The target is an Orc1/Cdc6 family replication initiation protein from Haloarculaceae, or possibly one domain of it. Its site combines a helical surface with neighboring loops that carry both acidic and basic side chains.

Target sequence: MRDLVQSADAFEQFVLLAVAELETAGETPAHSYHVTQTAKAHLADIDRQPFGGVERQRVISALSQLADEGLLSDQKTESPTGKGRPGYELTGDPEEVLDVLSATDEFESYIETVRSS

The starting binder was an antibody Fv: VH: QVQLVQSGAEVKKPGSSVKVSCKASGYPIKLYDMHWVRQAPGQGLEWMGIIEPYDGDTYYNQRFKGRVTITADESTSTAYMELSSLRSEDTAVYYCARYVQGIPGPAYWGQGTLVTVSS VL: DIVMTQTPLSLSVTPGQPASISCRSSQSLLSEKGNNLLHWYLQKPGQSPQLLIYKASNRASGVPDRFSGSGSGTDFTLKISRVEAEDVGVYYCMQTLQVPLTFGQGTKLEIK

This is the structural model for those sequences.
């Protein structure tokens, strides 16, 4: 897990941090819309903002990449209409994600907010 | 925290319509499906329909087909259920209810809205 | 439509004694993922329904461990190991396998 988190690009790491926040709050598996709104709410907490705005389609791409790399599991909810919704959750411990990403200066404020909540 | 706050009680004449609102707070309304359930006095629970607000798709209990319209307004975080051509047997408490993560079905319920249909 | 049948429809219990409520569905509620899509609700007098048990056997958050659910397929049971005064109300089973969602008729629990 640690090596995969470190090798992800900055936007993927930010999205992964948003999923870790949601999982710590008991809100996973999380739909891409929820992840997008969570990330947007914390964009001001990211020093320098090295990846510009947070667009839903970009978040969807990052979630898919993180799932392909094994950092996230994606699964459909069971819906009585037959449509189910994709949801994402960490494959590992959210605290490990926070620990690894705490070494990145840009994420320090966001991680502190998650931990003090 | 998640809260569903419904509009107040209504008294209606047969043949009219009622529109009950359900304001969601603590989460974006597009995240989770919203169910509507009613309960006639002294009776059990009856599912009316669901809106999947991400797509706007709706599914109705066939018993109400043609009389029920369920909508959601993301800008006001409010869901609506409109029941038309009211009859005395439509007298009931109407509930909105939300899905909870990992639980397929309504887990958070509004306080209920009494609709009385009388001549 | 999936028909949900509860028995008994009314139950009078001495405080501290166990209670058992049965729910039977007209078809299997087992999903392709292996989940039993059957849930239990309690509606206390004058209140909205509240979720007790989801997916047949999982207690919802804040529900005391004297409540337990069991069963699979078409036959499900809710048990209360020691009934307390706060447990009075109407218990409903409900399925979410397919639309329309359907409830059992309800079981009214009273204290003797």
């Amino acid at each position: 897990m640690r090596d995969l988190v470190q090798s992800a690009d900055a936007f993927e790491q930010f999205v992964l941090l948003a999923v870790a926040e949601l999982e710590t709050a008991g809100e996973t598996p999380a739909h891409s819309y929820h992840v997008t709104q969570t990330a947007k709410a914390h964009l001001a907490d990211i020093d320098r903002q090295p990846f510009g705005g947070v667009e839903r389609q970009r978040v969807i791409s990052a979630l898919s990449q993180l799932a392909d790399e094994g950092l996230l599991s994606d699964q459909k909810t069971e819906s009585p209409t037959g449509k189910g919704r994709p949801g994402y959750e960490l494959t590992g411990d959210p605290e490990e994600v926070l620990d690894v990403l705490s070494a990145t200066d840009e994420f320090e404020s966001y991680i502190e907010t998650v931990r003090s909540s | 925290q998640v809260q569903l706050v419904q509009s107040g009680a209504e008294v209606k004449k047969p043949g009219s319509s009622v529109k009950v609102s359900c304001k969601a707070s603590g989460y974006p309304i597009k995240l989770y499906d919203m169910h509507w359930v009613r309960q006639a006095p002294g009776q059990g629970l009856e599912w009316m329909g669901i809106i999947e607000p991400y797509d706007g798709d709706t599914y109705y209990n066939q018993r109400f087909k043609g009389r029920v319209t369920i909508t959601a307004d993301e800008s006001t975080s409010t869901a609506y259920m409109e029941l038309s051509s009211l009859r005395s047997e439509d007298t009931a408490v109407y509930y909105c209810a939300r899905y909870v993560q990992g639980i397929p079905g309504p887990a958070y319920w509004g306080q209920g809205t009494l609709v009385t249909v009388s001549s | 439509d999936i028909v949900m049948t509860q028995t008994p429809l009314s139950l009078s219990v001495t405080p501290g004694q166990p209670a058992s409520i049965s729910c039977r569905s007209s078809q299997s509620l087992l999903s392709e993922k292996g989940n039993n899509l059957l849930h239990w609700y309690l509606q206390k007098p004058g209140q909205s329904p509240q979720l007790l048990i989801y997916k047949a056997s999982n207690r919802a958050s804040g529900v005391p461990d004297r409540f337990s659910g069991s069963g699979s397929g078409t036959d499900f049971t809710l048990k209360i190991s020691r009934v307390e005064a706060e447990d009075v109300g109407v218990y409903y089973c409900m399925q979410t396998l397919q639309v329309p969602l359907t409830f059992g008729q309800g079981t009214k629990l009273e204290i003797k």

HC and LC mark residues of the binder's heavy and light chains, numbered sequentially along each chain rather than by an antibody scheme. All complexes were modeled, and all outcomes are predictions rather than measurements.

At the start, CDR-H1 lay against target Tyr33 and His34, CDR-H2 paired acidic residues with target Lys83 and Arg85, and CDR-H3 reached target Pro29. The LC gathered around target Glu78 and Pro80.

## Variant 1: LC Asn35Ser

LC Asn35Ser was predicted to be harmless but no help, and was not kept. The asparagine had hydrogen-bonded to target Glu78. The variant could not be placed reliably on the target, so whether the shorter serine preserved that bond is unknown.

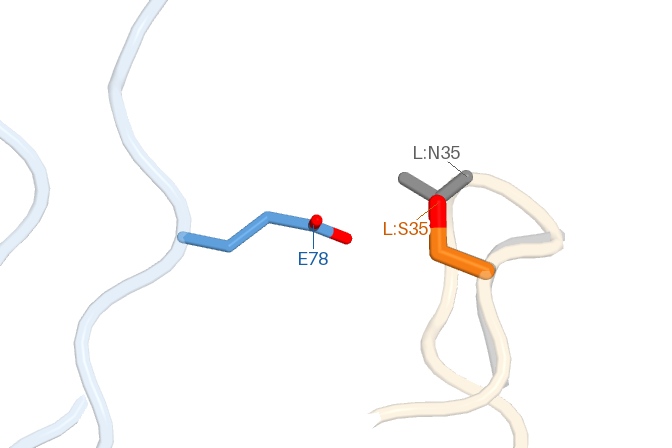
LC Asn35Ser is shown near target Glu78, with the old side chain gray, the new one orange and the target residue blue. In every panel, a dashed line is a polar contact in that particular model; the text goes by what most predictions agree on, which may be fewer bonds.

## Variant 2: LC Leu37Asn

With LC Leu37Asn, the design ranked about level with the start, which remained the running best. Leucine had rested against target Glu78, whereas asparagine only grazed it. LC Asn35 picked up packing against the same glutamate, perhaps compensating.

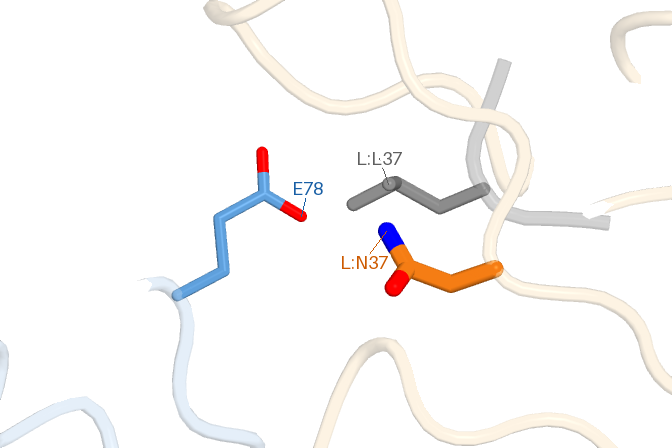
LC Leu37Asn is shown beside target Glu78.

## Variant 3: HC Leu31Tyr

HC Leu31Tyr left predicted affinity essentially unchanged and was set aside. Leucine had lain against the rings of target Tyr33 and His34. Tyrosine might offer similar nonpolar surface, but the modeled complex was too uncertain to tell.

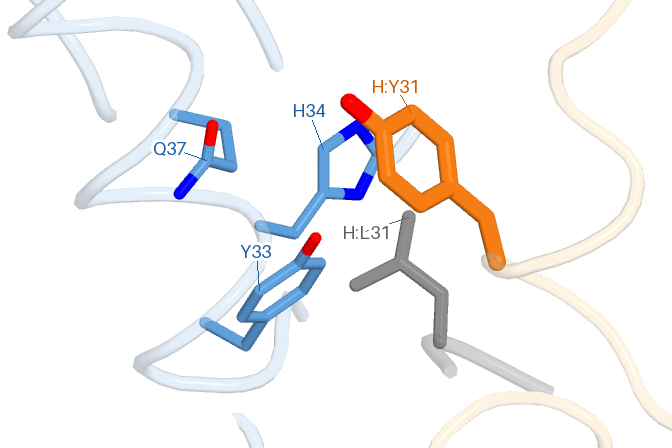
HC Leu31Tyr appears with target Tyr33, His34 and Gln37.

## Variant 4: HC Pro104Leu

HC Pro104Leu, in CDR-H3, was expected to enhance affinity greatly and became the running best. Proline had scarcely reached target Glu78, while leucine settled against it.

Elsewhere, HC Arg98 gained a salt bridge to target Glu27, and HC Glu52 a hydrogen bond to target Ser79. HC Tyr32 traded its hydrogen bond to target Glu27 for packing, and HC Gln101 lost its bond to the backbone of target Pro29. Leucine's reach probably helped, and removing proline's backbone constraint may have let the loop reseat.

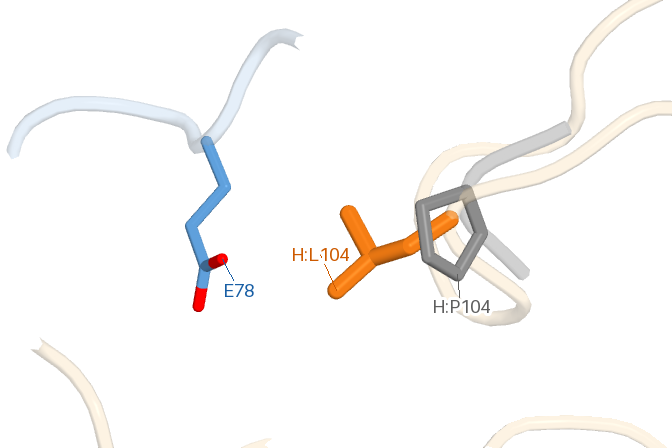
HC Pro104Leu is shown near target Glu78, with the old binder superimposed on the new pose.

## Variant 5: LC Lys33Gln

LC Lys33Gln scored about the same as the running best and was not adopted. Glutamine kept lysine's packing against target Glu78 but lost its hydrogen bond to the backbone of target Lys76. Meanwhile, target His34 switched hydrogen-bond partners from HC Tyr32 to the backbone of HC Leu31. The positive charge thus seemed dispensable here.

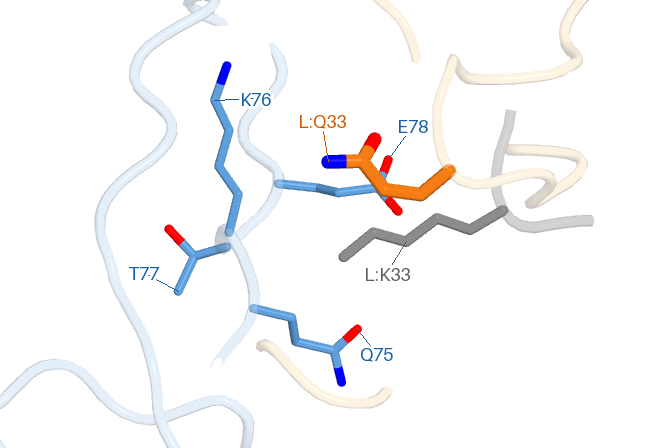
LC Lys33Gln appears alongside target Gln75, Lys76, Thr77 and Glu78.

## Variant 6: LC Lys33Gln/Leu101Val

LC Lys33Gln/Leu101Val was predicted to improve binding, and both mutations were carried forward. This time glutamine preserved lysine's contacts with target Lys76 and Glu78, while valine, like leucine, sat against target Pro80. HC Glu52 gained packing with target Thr81, and HC Tyr99 a hydrogen bond to the backbone of target Glu78.

Since glutamine alone had been neutral, the gain probably came from valine or from the combination. A smaller side chain may have let the target loop settle differently.

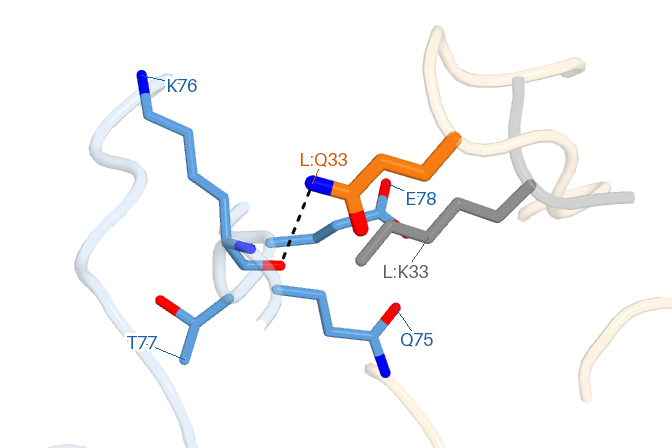
LC Lys33Gln is shown with target Gln75 through Glu78.

## Variant 7: LC Ser31Leu

LC Ser31Leu ranked lower and was dropped. Serine had hydrogen-bonded to target Glu78, which leucine merely brushed. LC Asn35 also lost its bond to that glutamate, and LC Gln33 its hold on target Lys76 and Glu78. A bulky nonpolar group apparently disrupted this polar cluster, outweighing a salt bridge gained between HC Glu52 and target Arg85.

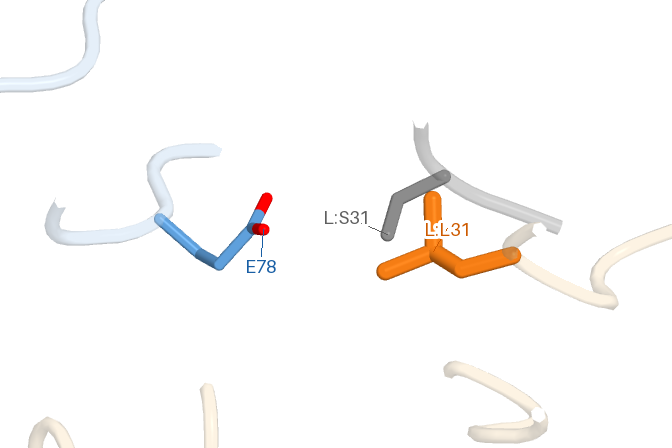
LC Ser31Leu appears next to target Glu78.

## Variant 8: HC Pro28Ile

Predicted binding hardly moved with HC Pro28Ile, so proline stayed. It had made no consistent target contact, and isoleucine only skimmed target Gln37. Packing was lost between HC Gln101 and target Pro29, and between LC Val101 and target Pro80. The contacts do not explain why those losses were tolerated.

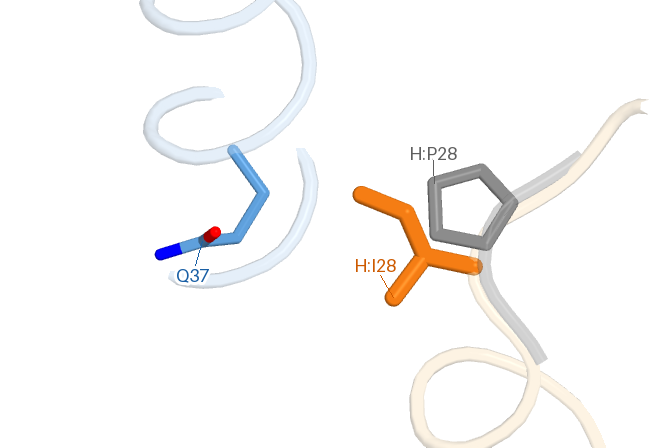
HC Pro28Ile is shown near target Gln37.

## Variant 9: HC Ile50Asn

HC Ile50Asn ranked alongside the running best and was not retained. Isoleucine had made glancing contact with target Pro80 and Thr81, and asparagine did so only with the threonine. There was probably little to lose at so loosely engaged a position.

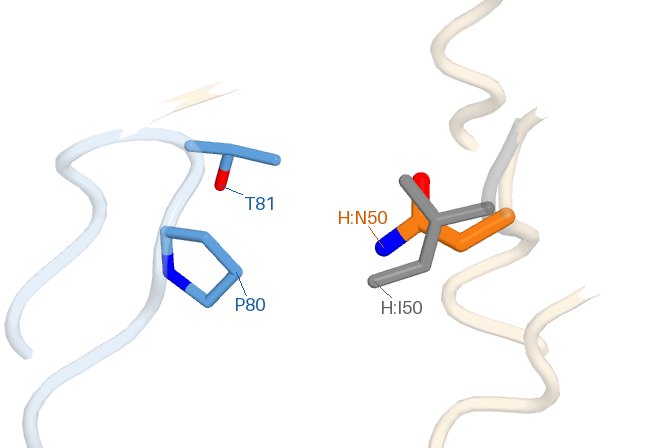
HC Ile50Asn appears with target Pro80 and Thr81.

## Variant 10: HC Asp55Glu/Ile103Ser

The pair HC Asp55Glu/Ile103Ser was predicted to be harmful and was discarded. Aspartate had formed salt bridges with target Lys83 and Arg85, but the longer glutamate held only the arginine. Serine, like isoleucine, hardly met target Gly26.

Hydrogen bonds from HC Glu52 to target Ser79 and from the HC Gln101 backbone to target Glu27 disappeared, as did packing of HC Tyr99 against target Pro80. Poorer charge geometry is a plausible cause, but neither mutation was tested alone.

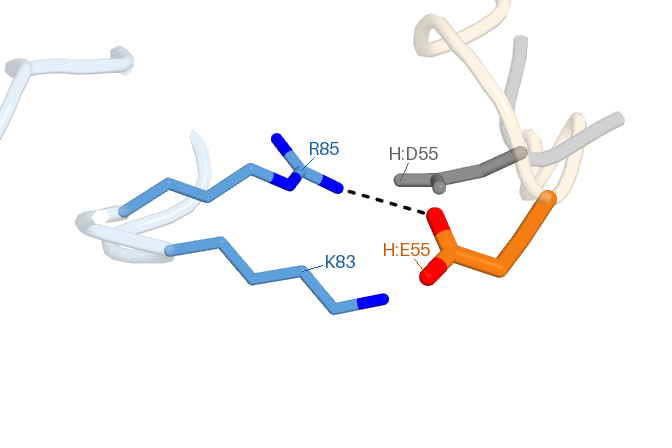
HC Asp55Glu is shown with target Lys83 and Arg85.

## Variant 11: HC Gln101Thr

HC Gln101Thr was predicted to be neutral, and glutamine was kept. Threonine preserved the backbone hydrogen bond and packing with target Glu27 and added a side-chain bond, but no longer reached target Pro29 or Thr77. HC Glu52 gained a salt bridge to target Arg85, while HC Tyr99 lost its bond to target Glu78. Gains and losses seemingly canceled.

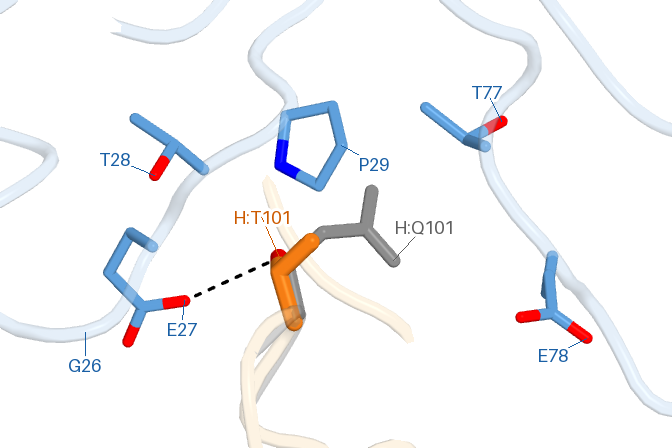
HC Gln101Thr appears among target Gly26 through Pro29, Thr77 and Glu78.

## Variant 12: HC Leu31Asn

HC Leu31Asn was expected to reduce affinity and was rejected. Leucine had contacted target Tyr33, His34 and Gln37, with its backbone hydrogen-bonded to the histidine. Asparagine retained only the packing against target Gln37. Given the earlier tolerance of tyrosine, this position seemed to prefer a larger side chain with nonpolar surface.

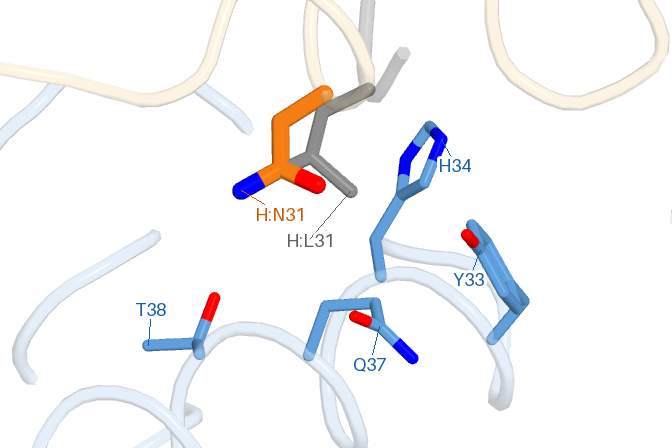
HC Leu31Asn is shown with target Tyr33, His34, Gln37 and Thr38.

## Variant 13: HC Tyr32Lys

HC Tyr32Lys scored above the running best and replaced it. Tyrosine had leaned on target Glu27 and His34. Lysine kept the histidine contact and formed a salt bridge with the glutamate, suggesting that a hydrocarbon stem with a charged tip suited both neighbors.

Contacts also shifted along CDR-H1. HC Pro28 now nestled against target Glu21, Leu22 and Ala25, while HC Leu31 gave up its packing with target Tyr33, His34 and Gln37.

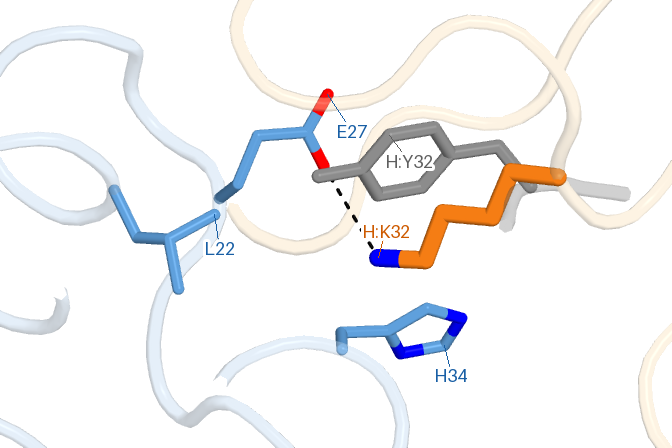
HC Tyr32Lys appears with target Leu22, Glu27 and His34.

## Variant 14: HC Tyr59Met

HC Tyr59Met was predicted to impair binding, so tyrosine remained. Both side chains lay against target Thr81, leaving the result unexplained by contacts. A rigid ring may support that loop better than a flexible chain.

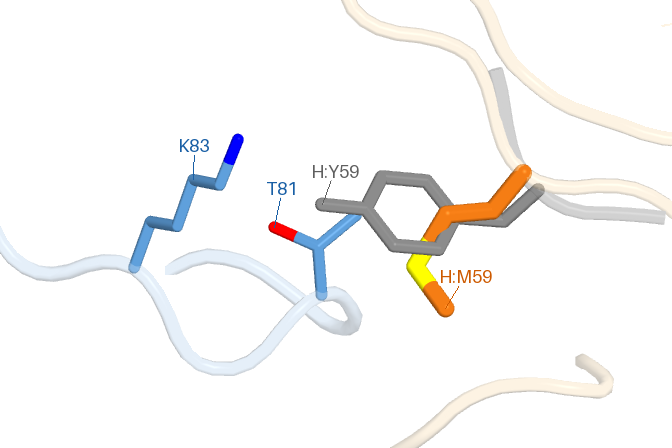
HC Tyr59Met is shown beside target Thr81 and Lys83.

## Variant 15: HC Ile29Phe

HC Ile29Phe scored far below the running best and was not kept. Isoleucine had fitted against target Leu22 and His34, whereas phenylalanine only grazed target Gln37. HC Pro28 lost its packing with target Glu21 and Ala25, and HC Glu52 its salt bridge to target Lys83. The ring was probably too bulky for isoleucine's place, and added packing around target Pro80 and Thr81 did not compensate.

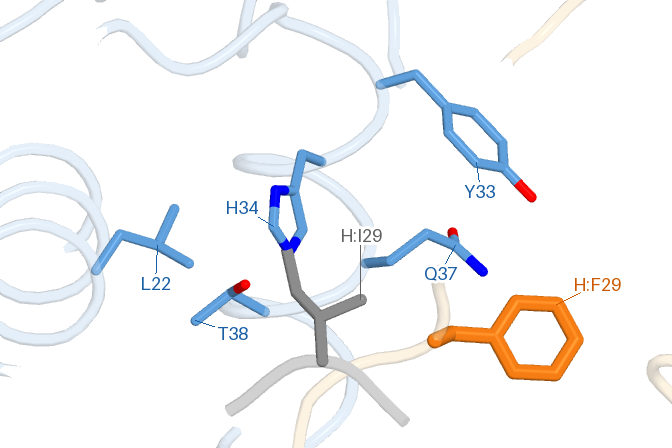
HC Ile29Phe appears with target Leu22, Tyr33, His34, Gln37 and Thr38.

## What the target wants

The overall best was variant 13, which carried HC Tyr32Lys/Pro104Leu and LC Lys33Gln/Leu101Val. It ranked far higher than the start, and its interface was modeled with confidence.

Final sequence: VH: QVQLVQSGAEVKKPGSSVKVSCKASGYPIKLKDMHWVRQAPGQGLEWMGIIEPYDGDTYYNQRFKGRVTITADESTSTAYMELSSLRSEDTAVYYCARYVQGILGPAYWGQGTLVTVSS VL: DIVMTQTPLSLSVTPGQPASISCRSSQSLLSEQGNNLLHWYLQKPGQSPQLLIYKASNRASGVPDRFSGSGSGTDFTLKISRVEAEDVGVYYCMQTLQVPVTFGQGTKLEIK

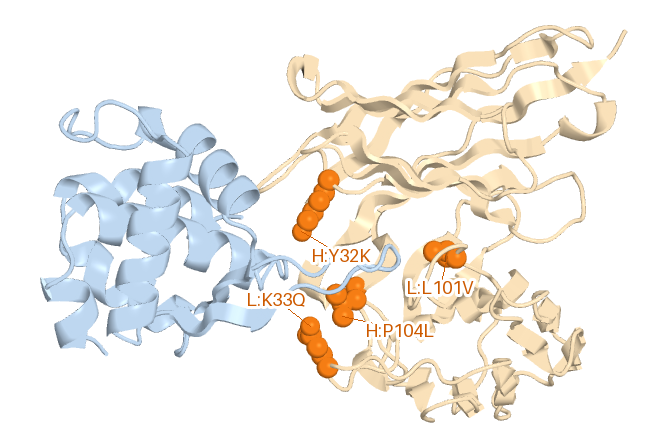
The whole final complex is shown with the target pale blue, the binder pale orange and side chains that differ from the start as orange spheres.

Around target Glu78, the predictions favored leucine at HC 104 for packing and a small hydrogen-bonding residue at LC 31, supported by polar LC Gln33 and Asn35. Valine at LC 101 was favored in combination with LC Gln33, while LC Val99 held target Pro80.

They also favored complementary charges: HC Lys32 and Arg98 facing target Glu27, and HC Glu52, Asp55 and Asp57 facing the patch formed by target Lys83 and Arg85. Compact nonpolar HC Pro28 and Ile29 covered the helical surface near target Leu22. Aromatic HC Tyr54 met target His31, Tyr33 and Arg85, and HC Tyr59 met target Thr81.

The predictions argued most strongly against phenylalanine at HC 29. They also disfavored leucine at LC 31, asparagine at HC 31, methionine at HC 59 and the combined HC Asp55Glu/Ile103Ser mutations.